Mutating an antibody Fv against an acyl carrier protein

The site on this Streptomycetaceae acyl carrier protein mixes greasy side chains with carboxylates. A binder must cover the former while offering the latter something in place of the water they lose.

Target: MNSLYEPIKKCVVEHFNIPADVIHPDITLEDLGLDSLAVVELVCVLKDELGLRAPAGEELASLRNTFGQAVAVVERAQEATGTPVQPATGEPVPSA

Starting Fv: VH: QVQLVQSGAEVKKPGESLKISCKGSGYTFTDYYIGWVRQKPGKGLEWVGIINPYNSQARYSPSFQGLVTFSADKSSSTAYLQWSSLQASDTAIYYCARIDIDLDYVALAVWGQGTTVTVSS VL: QSVLTQPPSASGTPGQRVTISCSGGSSISGIFGINWYQQLPATAPKLLIYNNNERPSGVSDRFSGSKSGTSASLAISGLQSVDEADYFCAAYDYRKKAFLFGGGTKLTVL

The structures and binding changes here are all computed, and none is measured. Binder residues are marked HC (heavy chain) or LC (light chain), while unmarked residues belong to the target. Numbering is sequential along each chain. Each round tests a mutation on the incumbent, the best design so far.

The first round tries HC D104G in CDR-H3. Put simply, it is predicted to make this binder stick less tightly. Neither residue touches the target steadily, but the pose moves and LC I31 meets C44. The contacts do not explain the loss, though glycine may loosen the loop. The starting design stays.

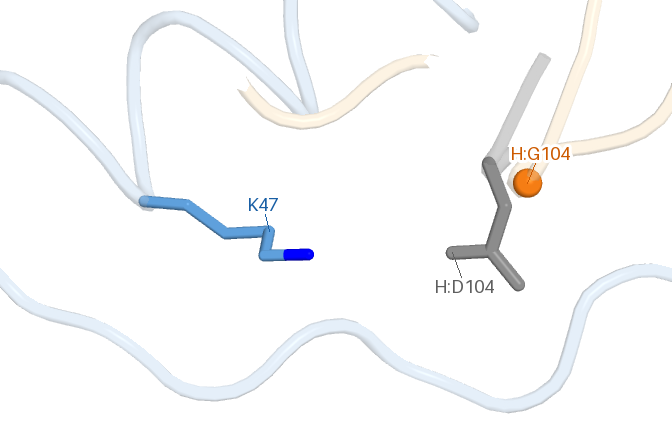
HC D104G near target K47, with the old side chain in gray, the new in orange and target residues in blue. These views use one predicted model apiece and draw its polar contacts as dashes; the description keeps to bonds found in a majority of the models.

LC K97R, in CDR-L3, makes predicted binding stronger. Lysine hydrogen-bonds to the backbone of H15. In an adjusted pose, arginine lies against H15, F16 and E41 and forms a salt bridge with E41. Its broad, flat guanidinium group probably suits a spot where rings adjoin an acid. This variant becomes the incumbent.

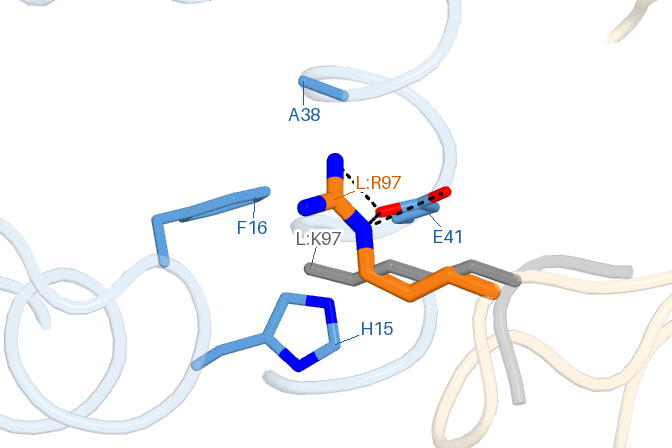
LC K97R with target H15, F16, A38 and E41.

HC Y33F, in CDR-H1, is likely a wash by prediction. Tyrosine hydrogen-bonds to D35, S36 and the backbone of S36 and L37. Phenylalanine gives up those bonds, still rests on D35 and L37, and adds S95, while LC R95 loses its salt bridge to D48. The hydroxyl seems dispensable, but a tie leaves the incumbent in place.

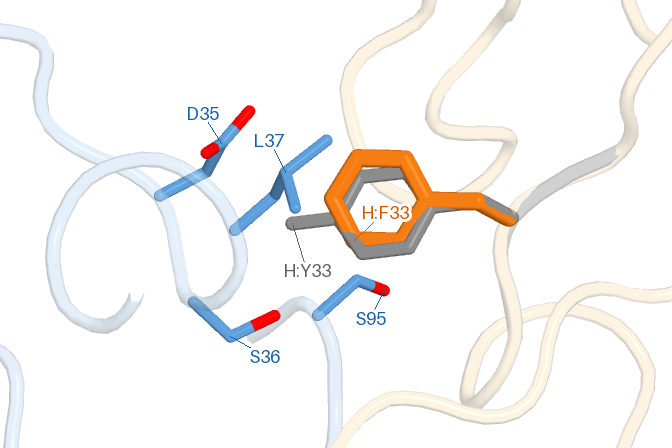
HC Y33F with target D35, S36, L37 and S95, the old binder overlaid on the new pose.

HC Q57H is evaluated next, and the computed call is neutral. This CDR-H2 glutamine only grazes G33 and D35, and histidine, in a shifted pose, only grazes G33. So peripheral a position probably contributes little, and glutamine stays.

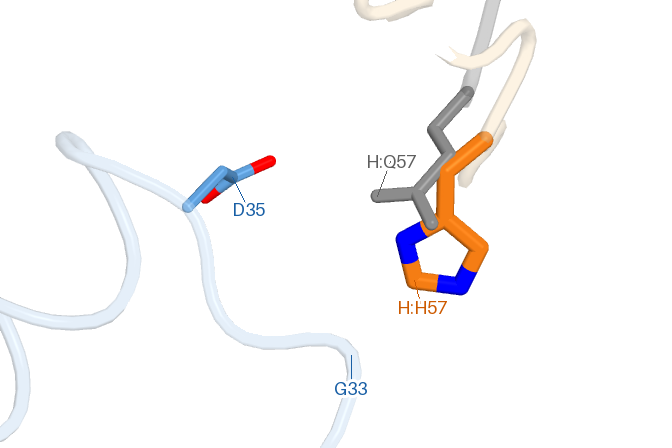
HC Q57H with target G33 and D35.

Variant LC R95N is predicted to be strongly affinity-lowering. In the incumbent, this CDR-L3 arginine forms salt bridges with D48 and E49 on a target helix. Asparagine is shorter and uncharged, presumably a poor partner for these acids, and the model cannot place the variant reliably.

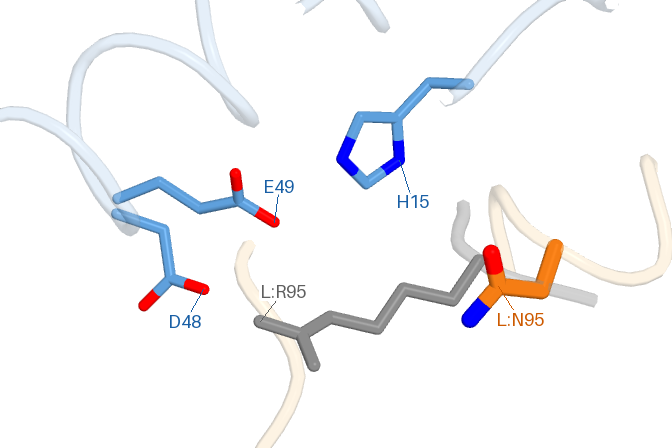
LC R95N with target H15, D48 and E49.

LC Y92V is expected to make the binder stick far less tightly. This CDR-L3 tyrosine lies against L37 and E41 and hydrogen-bonds to E41, serving both the greasy and acidic sides of the site. Valine lacks its reach and its hydroxyl, and no dependable pose emerges.

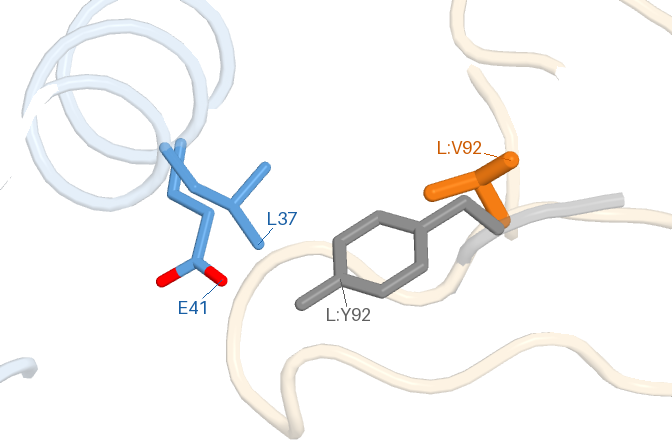
LC Y92V with target L37 and E41, the variant overlaid on the earlier design's pose.

LC Y92R makes predicted binding much weaker, again leaving the pose uncertain. Arginine could in principle pair with E41, so charge alone is apparently not enough. Together with valine, it suggests that the position needs a rigid ring against L37 bearing a polar tip. Tyrosine stays.

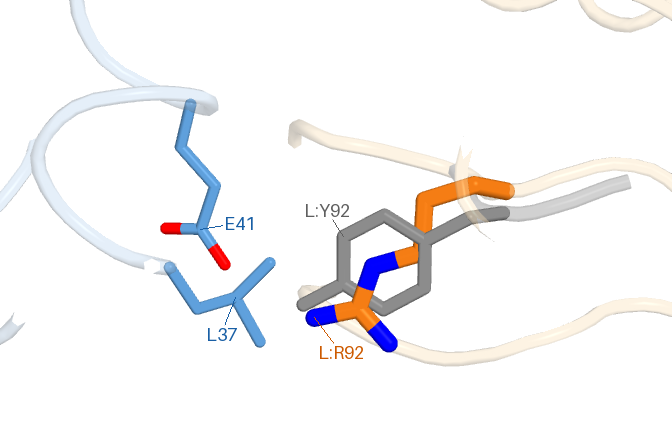
LC Y92R with target L37 and E41, the variant overlaid on the earlier design's pose.

HC L103K, in CDR-H3, is likely a draw in the model. Leucine rests on V40, whereas lysine merely brushes V40, G57, V85, Q86 and P87. Accepting a charge while loosening that contact suggests a partly exposed position. The incumbent is unchanged.

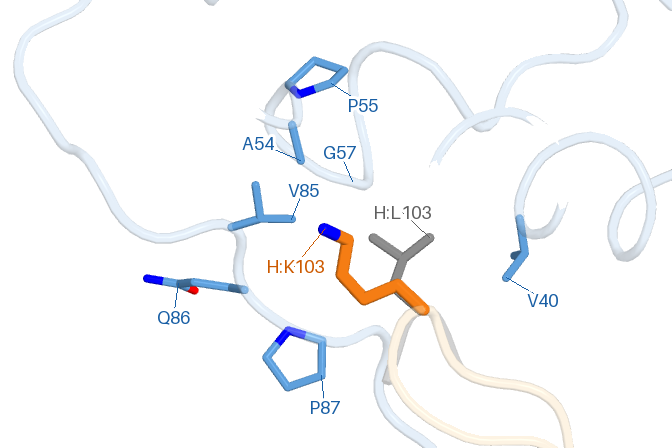
HC L103K with target V40, G57 and neighbors, the old binder overlaid on the new pose.

For HC L103M, the computed call is neutral. Flexible, nonpolar methionine keeps the V40 contact and extends to V43 and G57. Since neither looser nor broader packing changes the prediction, this position seems tolerant, and leucine remains.

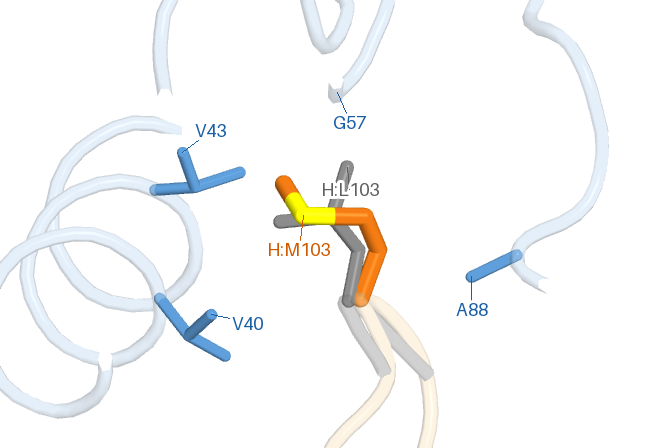
HC L103M with target V40, V43, G57 and A88, the old binder overlaid on the new pose.

Variant LC Y94I is modelled as sharply affinity-lowering. This CDR-L3 tyrosine spreads across E41, C44, V45 and D48, hydrogen-bonding to D48 and, through its backbone, to H15. Isoleucine retains only the packing with E41 and C44. The pose shifts, and LC F32 lets go of C44. A compact hydrophobe apparently cannot span this stretch of helix.

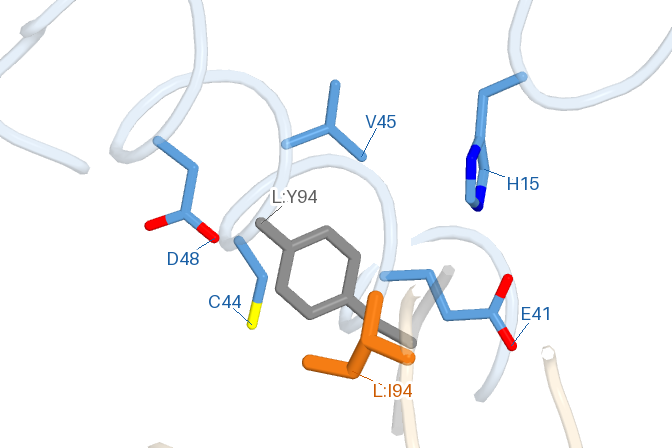
LC Y94I with target H15, E41, C44, V45 and D48.

LC Y94N is predicted to leave the binder sticking much less tightly, with no trustworthy placement on the target. Asparagine can donate hydrogen bonds but offers little surface for C44 and V45. Neither greasiness nor polarity alone seems to replace tyrosine, which is retained.

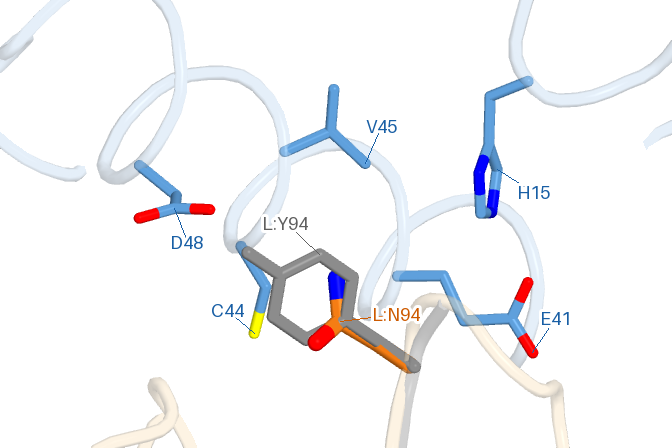
LC Y94N with target H15, E41, C44, V45 and D48, the variant overlaid on the earlier design's pose.

LC R95F makes computed binding far weaker, and the model settles on no convincing pose. Phenylalanine supplies bulk but cannot reproduce arginine's salt bridges to D48 and E49. Read alongside asparagine, it points to charge mattering more than size.

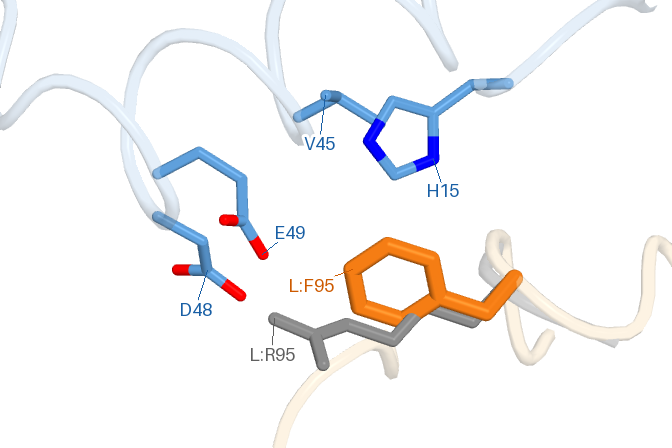
LC R95F with target H15, V45, D48 and E49.

LC R97S is likely a setback, according to the prediction. Serine hydrogen-bonds to E41 but gives up the salt bridge and the packing against H15, F16 and E41. As the pose moves, HC R59 gains a salt bridge to D35, which evidently does not compensate. Arginine now outranks both lysine and serine, plausibly because it combines charge with a flat packing surface.

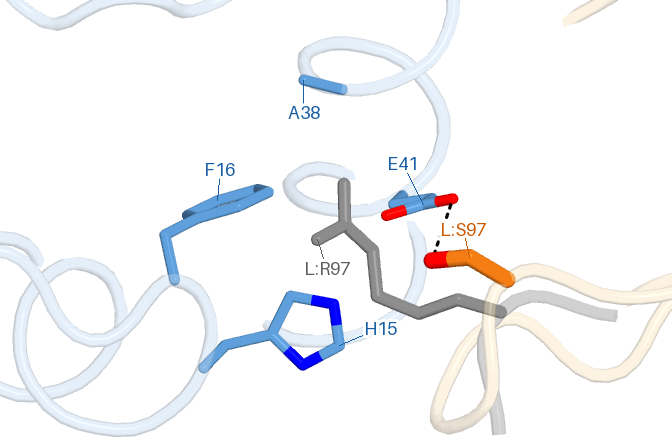
LC R97S with target H15, F16, A38 and E41.

LC R95D receives a strongly unfavorable computed call and yields no reliable pose. Aspartate puts a negative charge where arginine paired with D48 and E49, so repulsion probably compounds the lost attraction. Every replacement tried here removes the positive charge and fares far worse, so arginine stays.

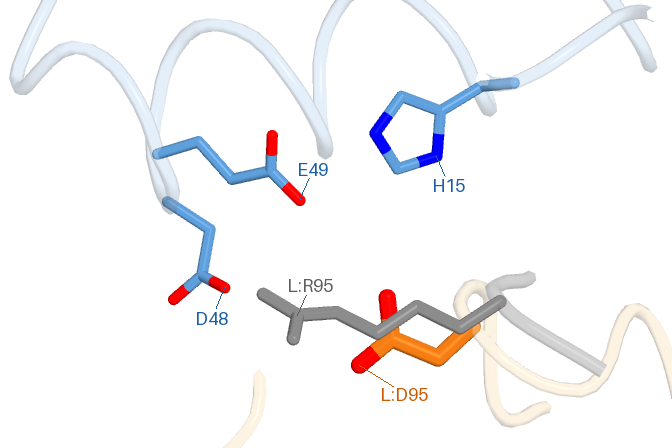
LC R95D with target H15, D48 and E49.

Variant HC Y33I is predicted to be affinity-enhancing. Isoleucine drops tyrosine's hydrogen bonds and its packing on D35 but keeps L37. It also meets S95 and A96 in the target's C-terminal tail, with a backbone hydrogen bond to S95. Elsewhere, HC D31 bonds backbone to backbone with A96, HC N52 touches A96 and HC Y54 hydrogen-bonds to E30, while HC L103 leaves V40.

Because phenylalanine only tied, removing the hydroxyl is unlikely to explain the gain. More plausibly, replacing the ring with a smaller side chain lets the tail settle in. HC Y33I joins LC K97R in the incumbent.

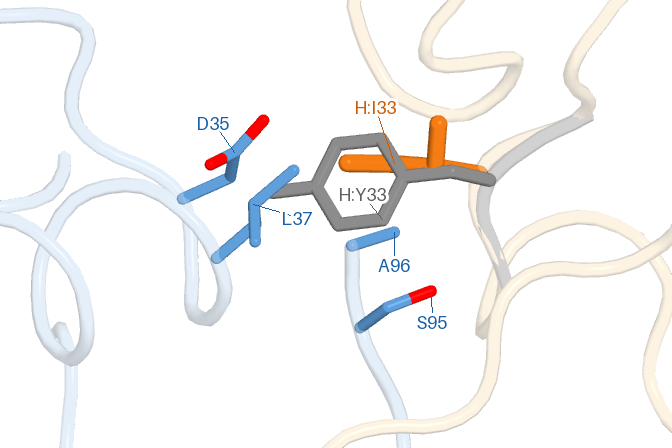
HC Y33I with target D35, L37, S95 and A96, the old binder overlaid on the new pose.

HC I99S, in CDR-H3, is expected to make the binder stick far less tightly. Isoleucine lies against S95 and hydrogen-bonds to it through the backbone, whereas serine makes no lasting contact. The pose changes and HC D31 loses P94, S95 and A96, although HC I50 gains L37 and HC R59 pairs with D35. Isoleucine's bulk probably supports the surface that receives the tail, and it is kept.

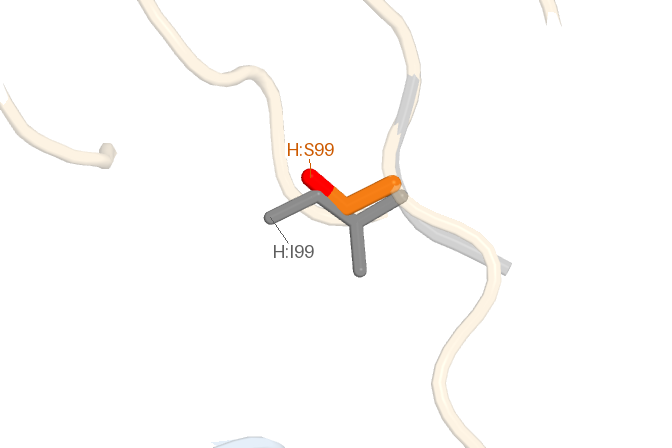
HC I99S, with no target residue close enough to be drawn.

LC I31F, in CDR-L1, makes predicted binding essentially no different. Isoleucine touches C44 and K47, and phenylalanine keeps both while reaching D48. A ring may gain little from meeting a carboxylate, and the mutation is not adopted.

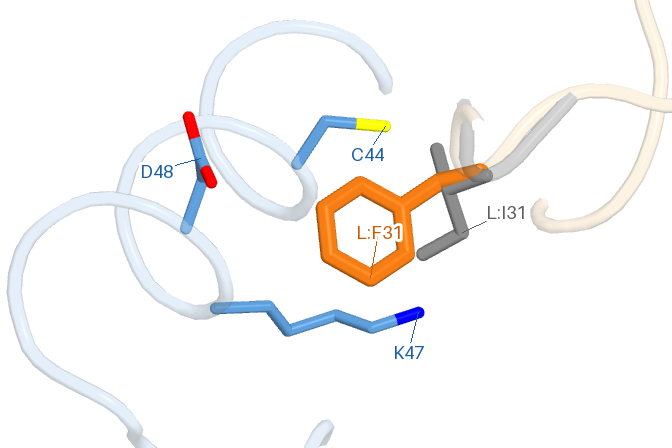
LC I31F with target C44, K47 and D48.

The best design overall carries HC Y33I+LC K97R. It is predicted to bind far better than the start, with moderate confidence in the modelled interface.

Final Fv: VH: QVQLVQSGAEVKKPGESLKISCKGSGYTFTDYIIGWVRQKPGKGLEWVGIINPYNSQARYSPSFQGLVTFSADKSSSTAYLQWSSLQASDTAIYYCARIDIDLDYVALAVWGQGTTVTVSS VL: QSVLTQPPSASGTPGQRVTISCSGGSSISGIFGINWYQQLPATAPKLLIYNNNERPSGVSDRFSGSKSGTSASLAISGLQSVDEADYFCAAYDYRKRAFLFGGGTKLTVL

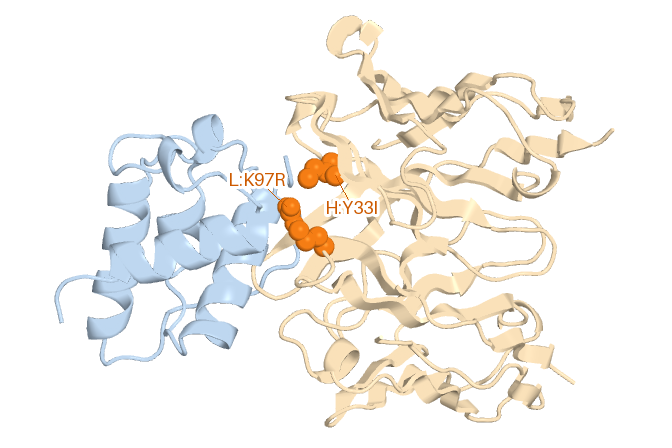
The final complex, with the target in pale blue, the binder in pale orange and the side chains that differ from the start as orange spheres.

The predictions favor a CDR-L3 that matches the mixed chemistry of the helical face from L37 to E49. They call for tyrosine at LC 92 and LC 94, each covering nonpolar surface while hydrogen-bonding to an acid. They also favor arginine at LC 95, facing D48 and E49, and at LC 97, where H15 and F16 adjoin E41.

On the heavy chain, they favor isoleucine at HC 33 and HC 99, cradling the tail around S95, though contacts with a potentially mobile terminus deserve caution. HC 57, HC 103 and LC 31 tolerate the substitutions tried without predicted gain. The changes to avoid are replacing those CDR-L3 tyrosines, removing or reversing the charge at LC 95, shrinking LC 97 or HC 99 to serine, and putting glycine at HC 104, which seems to matter even without steady target contact.